Biochemist: The target is an FHA domain-containing protein from Anaerovibrio, possibly one domain of it, and the binder is a nanobody. Both are numbered sequentially along the chains shown.
Target: MAKDAKPVVEDIYAESQITPDEAVLTVLEAADEAMVGRRFAFGQSISIGRGADNDIVIQDGYVSHHHAVVELMNNLYVIQDLGSVNRTYVNGQEINGRQYLQSGDIINIGTVSFQFGR
Starting nanobody: QVQLQESGGGLVQAGGSLRLSCAGSGRSFSKRVMAWFRQAPGKEREFVSSIWPDGSSTVYRDSVKGRFTIARDNAANAVYLQMNSLKPEDTAVYYCAAYSGLGGFSYWGQGTQVTVSS

Here is the predicted structure of the unmutated complex.
């Protein structure tokens, strides 16, 4: 028998405030319409990829199994491309391994666009 | 296609307030994430704020949180930026922009100048 769906991990910022140690990735665009508008809140890190062991799982052939990770480092969030085949883009520019993120940055991975907010 | 025109800029003393307006055209205006960016002389254009199509999610640059408020009126095809407690470092040309897809924001207004004097 199927298990109940896991609880939705949204609205950890119910007071509409994001603390310095918490961030959100919001899906602005995706081939999978069910992903559009989803918000992925995280603290220290969040992983992105096609593999089921990622925090954000994108079922998209242009996405590598372990594609990218966003990590908090010294009060700054850094996105790191993990050697992806189709690369990772921030604000339309391919990143060279690692890059700091600022609120409002648009991250493109495969056919999915995220907006980063902290 | 979306066409955007900003208004409401001007000269204001530090501590003052201004309300920027962005008039949009086109059928897809109400379905797009809208944003404000700004550019000071000699600096790169930087994100200020964005708002989800239905207004349910907003993002702010850290330096403007608590001072600036983005809002939209889809019936009027308009986006607004209420700017309070203005500081000289808020001096810039402010641009309205519309999200266009994987490349990020591709539709831009001509900009409106905001000058904050001490």

Structural biologist: Every structure here is a computed model, and "better" or "worse" comes from computed assessments of the interface, not from any experiment.

Biochemist: Take F105T first, in the third CDR loop (CDR3). I can't say what Phe105 touches, because the starting nanobody has no reliably modelled placement on the target. Is the binder worse after this swap than the incumbent?

Structural biologist: Yes, it is predicted to bind worse, so the start remains the incumbent. Thr105 has no dependable placement either, so contacts can't explain the drop. Threonine does give up phenylalanine's aromatic ring, which may matter.

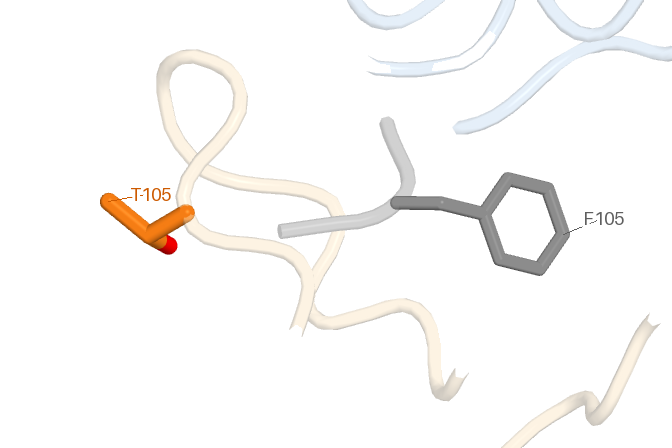
Close-up of F105T, with the old binder laid onto the new pose, the old side chain in gray and the new one in orange; target residues would be blue, but none is close enough to be drawn. In every panel, a dashed line is a polar contact in that particular model; some don't hold up in repeat predictions, and the text doesn't count them.

Biochemist: Next, two CDR3 swaps together, Y99Q and L102Y, again with no trustworthy contacts for the old residues. How do they change affinity for the target?

Structural biologist: They probably lower it, so neither is kept. The model still can't place the loop with confidence, so the contacts offer no reason, and the two effects can't be separated.

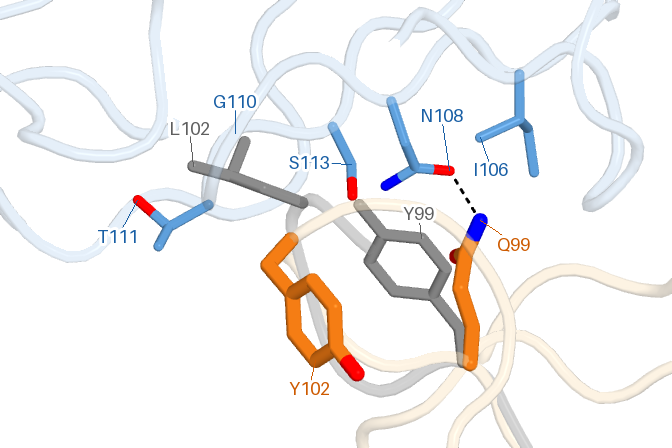
Close-up of Y99Q and L102Y, with the old binder laid onto the new pose, near the target's Ile106, Asn108, Gly110, Thr111 and Ser113.

Biochemist: Now S50Y and S57A in CDR2 with Y99P in CDR3. The old contacts are still undefined. Is this trio a gain-of-affinity change?

Structural biologist: No, the prediction is reduced affinity, and the incumbent stands. All three new residues lack a reliable placement, so I can't say which one does the harm.

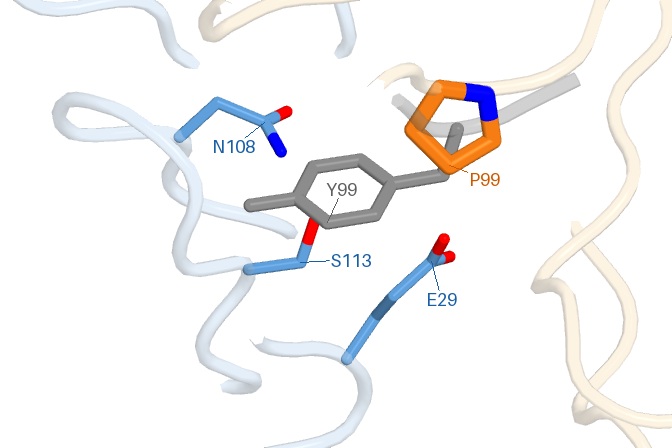
Close-up of Y99P, with the old binder laid onto the new pose, near the target's Glu29, Asn108 and Ser113.

Biochemist: G101R and F105Y, both in CDR3, come next, from the same poorly defined starting point. If they were made, would binding to the target suffer?

Structural biologist: No, it is expected to hold steady, and the incumbent is unchanged. Tyr105 now packs against the target's Ile106 and hydrogen-bonds to Gln115, while Arg101 only grazes Glu29. Those contacts look useful, yet they bring no predicted gain, and the model doesn't show why.

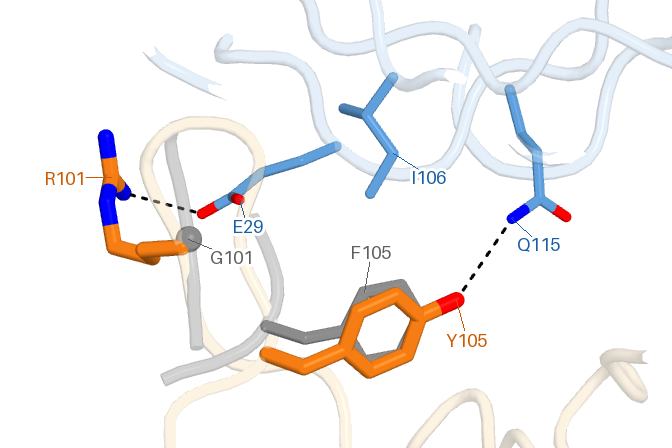
Close-up of G101R and F105Y near the target's Glu29, Ile106 and Gln115.

Biochemist: Back on the starting sequence, S57Y in CDR2 is paired with L102G in CDR3. Neither old residue has a dependable contact. Is the variant better, worse or the same?

Structural biologist: Better, and by a large predicted margin, so both swaps are carried forward. Tyr57 packs on the target's Thr26 and Arg39, and Gly102 makes a hydrogen bond to Glu29 through its backbone. Tyrosine offers a broad aromatic surface where serine had little, which probably helps, but the pair can't be split into separate credits.

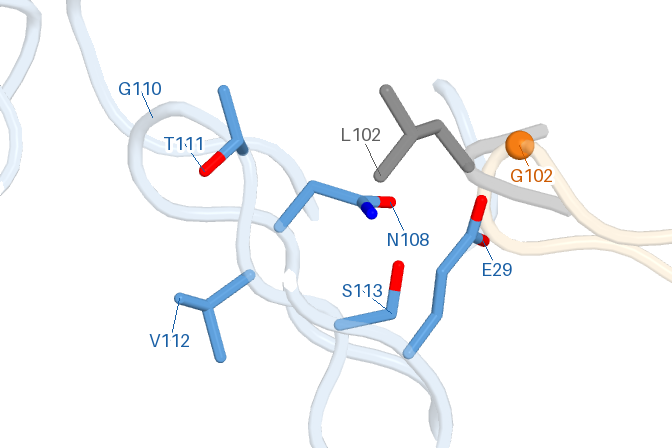
Close-up of L102G near the target's Glu29, Asn108, Gly110, Thr111, Val112 and Ser113.

Biochemist: The incumbent now has Tyr57 and Gly102. W52F, Y57I and G103E are made together. Trp52 packs on Thr26, Leu28 and Gly37, Tyr57 on Thr26 and Arg39, and Gly103 lies lightly against Glu29, Ile106, Asn108 and Ser113. Is binding tightened or loosened?

Structural biologist: Loosened, according to the prediction, so none is kept. Phe52 keeps all three of tryptophan's neighbors, but Ile57 packs only on Gly37 and Glu103 makes slight contact with Asn91 and Gly92. The pose shifts too: Phe47 gains packing on Gln115 and Asp62 a backbone-to-backbone hydrogen bond with Arg118, while Val59 loses Ser103. The blame can't be divided among the three swaps.

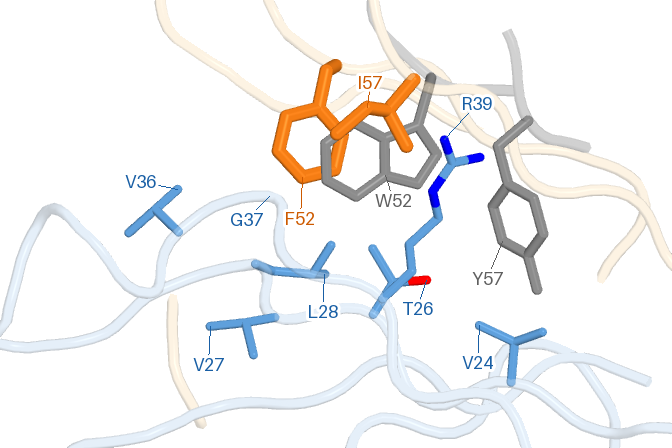
Close-up of W52F and Y57I near the target's Val24, Thr26, Val27, Leu28, Val36, Gly37 and Arg39.

Biochemist: Then Y57I alone, replacing the tyrosine that packs on Thr26 and Arg39. Does that make a worse binder than the incumbent?

Structural biologist: Yes, much worse by prediction, and Tyr57 stays. Ile57 still packs on the same two target residues, so the list of contacts doesn't account for the drop. Isoleucine lacks tyrosine's aromatic ring and hydroxyl, and that loss is a plausible cause.

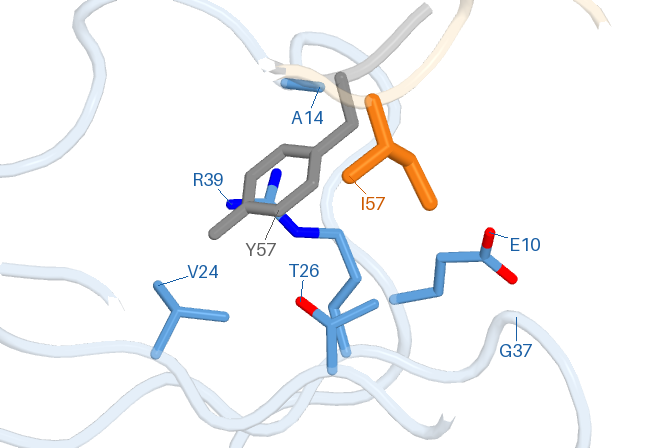
Close-up of Y57I near the target's Glu10, Ala14, Val24, Thr26, Gly37 and Arg39.

Biochemist: G103T, on its own, changes the glycine that lightly touches Glu29, Ile106, Asn108 and Ser113. How does it change affinity?

Structural biologist: It probably raises it, and Thr103 joins the incumbent. The threonine packs on Gly92, in a target loop, and neighboring Gly102 adds backbone hydrogen bonds to Asn108 and Ser113. Tyr57 loses its packing on Thr26. A small side chain seems to add contact here without crowding the loop.

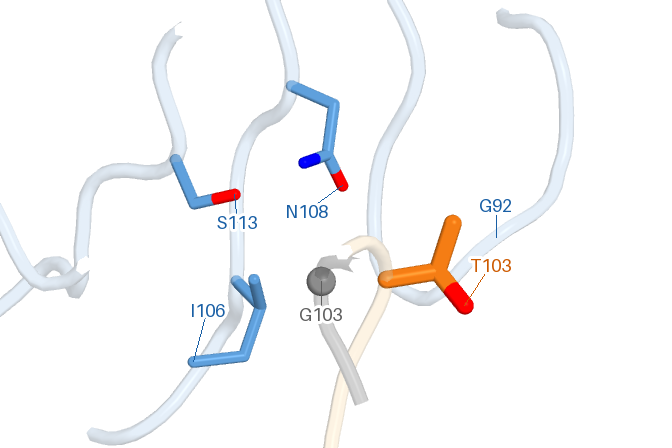
Close-up of G103T near the target's Gly92, Ile106, Asn108 and Ser113.

Biochemist: Now Y99R with T103Y. Tyr99 packs on Leu28 and hydrogen-bonds to Glu29 and Ser113, and Thr103 packs on Gly92. Is this a gain-of-affinity pair?

Structural biologist: No, it is predicted to reduce affinity severely, and the incumbent holds. Neither new residue can be placed with confidence. Arginine lacks the ring that tyrosine sets against Leu28, a possible factor, though Tyr103 may share the blame.

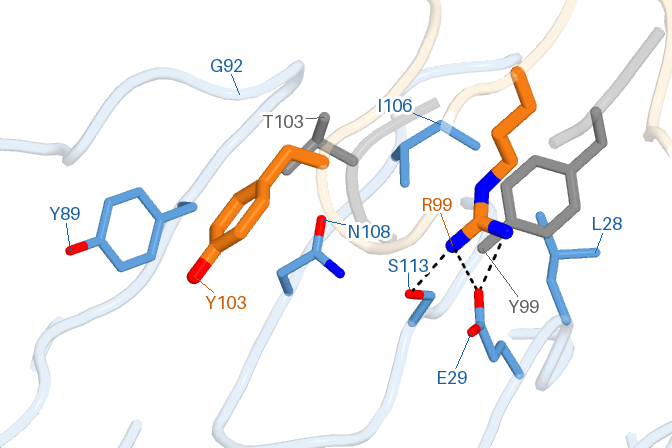
Close-up of Y99R and T103Y near the target's Leu28, Glu29, Tyr89, Gly92, Ile106, Asn108 and Ser113.

Biochemist: The same two positions again, as Y99Q and T103W, with the same old contacts at stake. Would binding suffer?

Structural biologist: Yes, badly, by the prediction, so Tyr99 and Thr103 remain. The modelled placement is again unreliable. Glutamine is polar but has no aromatic ring, and tryptophan is far bulkier than threonine; either change could be responsible.

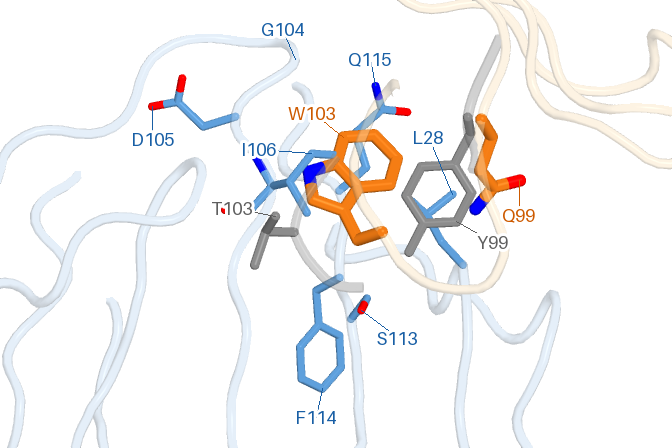
Close-up of Y99Q and T103W, with the variant laid onto the earlier design's pose, near the target's Leu28, Gly104, Asp105, Ile106, Ser113, Phe114 and Gln115.

Biochemist: Three swaps next: V33P in CDR1, and G104F and F105Y in CDR3. Val33 brushes Leu28, Gly104 brushes Ile106, and Phe105 packs on Ile106. Better, worse or the same?

Structural biologist: Better, the models suggest, and all three are carried forward. Tyr105 keeps Ile106 and adds a hydrogen bond to Gln115, Phe104 packs on Asn91, and Thr103 now packs on Asn108 as well. Pro33 still only brushes Leu28, and Tyr99 loses its hydrogen bond to Glu29. The added polar and aromatic contacts may explain the gain, but no single swap earns it.

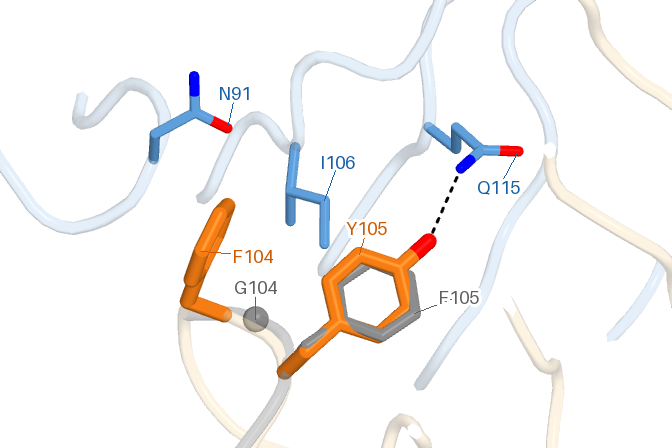
Close-up of G104F and F105Y near the target's Asn91, Ile106 and Gln115.

Biochemist: Y105L tests that tyrosine alone, with its packing on Ile106 and its hydrogen bond to Gln115. Is binding tightened or loosened?

Structural biologist: Loosened, and heavily, in the prediction; Tyr105 stays. Leu105 has no lasting contact with the target. The pose moves, and Tyr99 loses Ile106, Gly102 its backbone hydrogen bond to Ser113, and Thr103 its packing on Gly92. Leucine is greasy enough for Ile106 but can't hydrogen-bond to Gln115 through its side chain, a likely part of the cost.

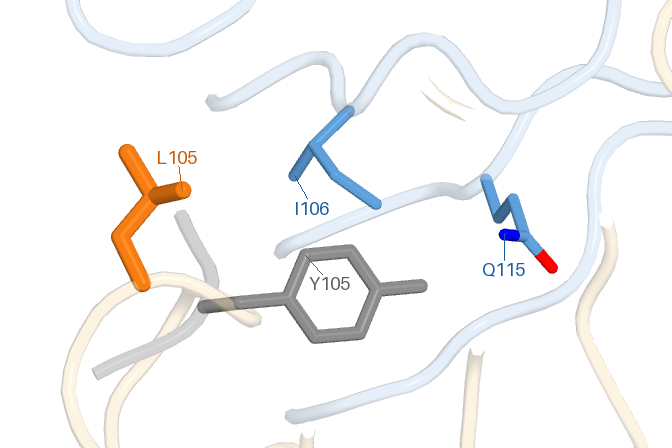
Close-up of Y105L near the target's Ile106 and Gln115.

Biochemist: W52Q, G102H and F104P go in together. Trp52 packs on Thr26, Leu28 and Gly37, Gly102 makes backbone hydrogen bonds to Glu29 and Ser113, and Phe104 packs on Asn91. Is the result a worse binder than the incumbent?

Structural biologist: Yes, far worse as modelled, and all three are dropped. None of the new residues has a dependable placement. Two aromatic side chains disappear at once, which probably hurts, but the swaps can't be ranked.

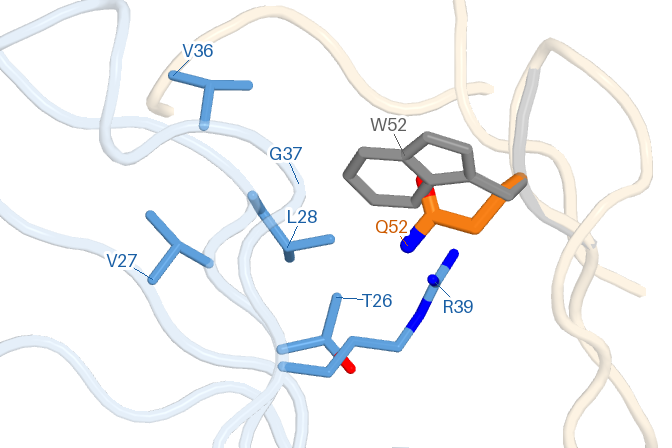
Close-up of W52Q, with the variant laid onto the earlier design's pose, near the target's Thr26, Val27, Leu28, Val36, Gly37 and Arg39.

Biochemist: S56R, in CDR2, replaces a serine that hydrogen-bonds to the target's Arg39. What happens to affinity?

Structural biologist: It probably falls, so Ser56 is retained. Arg56 finds no stable partner, even though Pro33 now packs on Leu28 and Tyr99 regains a hydrogen bond to Glu29. Placing a positive charge near Arg39 likely causes repulsion.

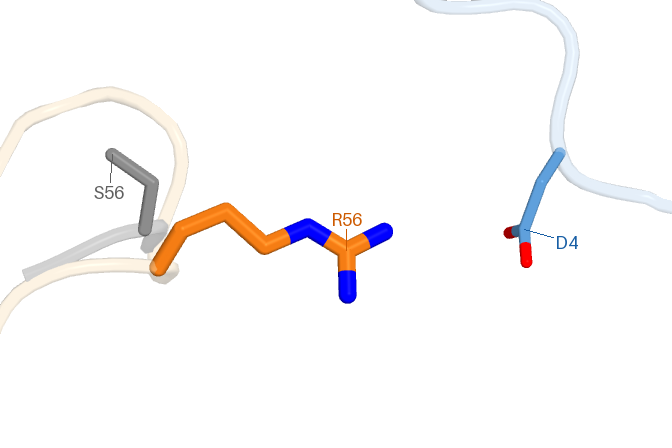
Close-up of S56R, with the old binder laid onto the new pose, near the target's Asp4.

Biochemist: V59L, also in CDR2, enlarges a valine that packs on Ser103. Is it a gain-of-affinity substitution?

Structural biologist: No, affinity is predicted to be unchanged, and Val59 stays. Leu59 packs on Ser103, Gln115 and Gly117, so it reaches more of the target without any expected benefit. The contacts don't explain why.

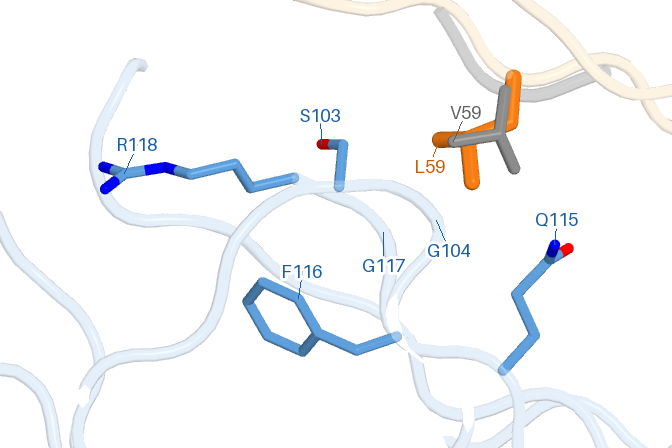
Close-up of V59L near the target's Ser103, Gly104, Gln115, Phe116, Gly117 and Arg118.

Biochemist: And S50T, where Ser50 hydrogen-bonds to Gln115? Would binding suffer?

Structural biologist: Yes, greatly, by the prediction, and Ser50 stays. Thr50 packs on Gln115 but loses the hydrogen bond, while Val59 gains packing on Gly117. The extra methyl group may be too much bulk at this spot.

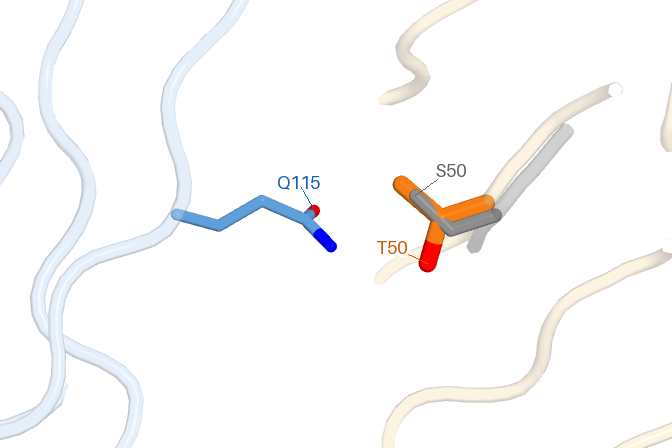
Close-up of S50T near the target's Gln115.

Biochemist: So which design ends up as the overall best?

Structural biologist: The one carrying V33P, S57Y, L102G, G103T, G104F and F105Y, predicted to be far better than the start, with a confidently modelled interface.
Final nanobody: QVQLQESGGGLVQAGGSLRLSCAGSGRSFSKRPMAWFRQAPGKEREFVSSIWPDGSYTVYRDSVKGRFTIARDNAANAVYLQMNSLKPEDTAVYYCAAYSGGTFYSYWGQGTQVTVSS

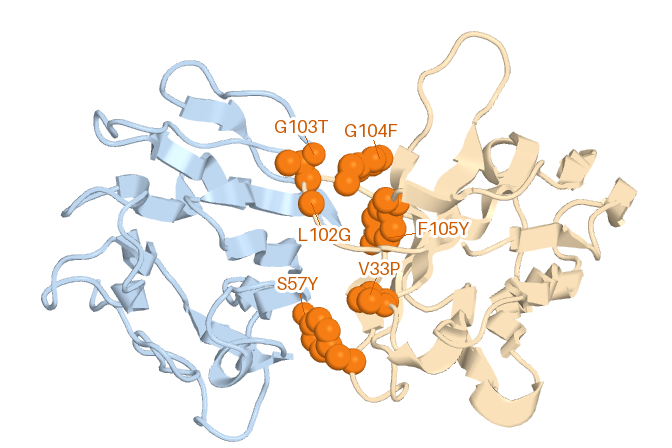
The whole final complex, with the target in pale blue, the binder in pale orange, and the side chains that differ from the start as orange spheres.

Biochemist: What does this target want from a binder?

Structural biologist: The predictions favor aromatic side chains at several positions. Tyr105 covers Ile106 and hydrogen-bonds to Gln115; leucine there fails on its own, as threonine did in place of the original phenylalanine. Tyr57 beats isoleucine in a direct test beside Arg39. Trp52, against Thr26, Leu28 and Gly37, and Tyr99, against Leu28, Ile106 and Ser113, also look important, though their replacements were only tried alongside other swaps.

Biochemist: And where should it stay small?

Structural biologist: At Ser50, facing Gln115, where even threonine is predicted to cost a lot, and at Ser56, where arginine meets Arg39 unfavorably. Thr103 improves on glycine by itself, while glutamate, tyrosine and tryptophan there appear only in losing combinations. Gly102 contributes backbone hydrogen bonds to Glu29 and Ser113, but its benefit arrived with Tyr57. Position 59 tolerates valine or leucine. Pro33 and Phe104 came in with Tyr105, so their own worth is unsettled. In short, the predictions favor keeping the aromatic residues and the small serines, and avoiding added positive charge near Arg39 or extra bulk beside Gln115 at position 50.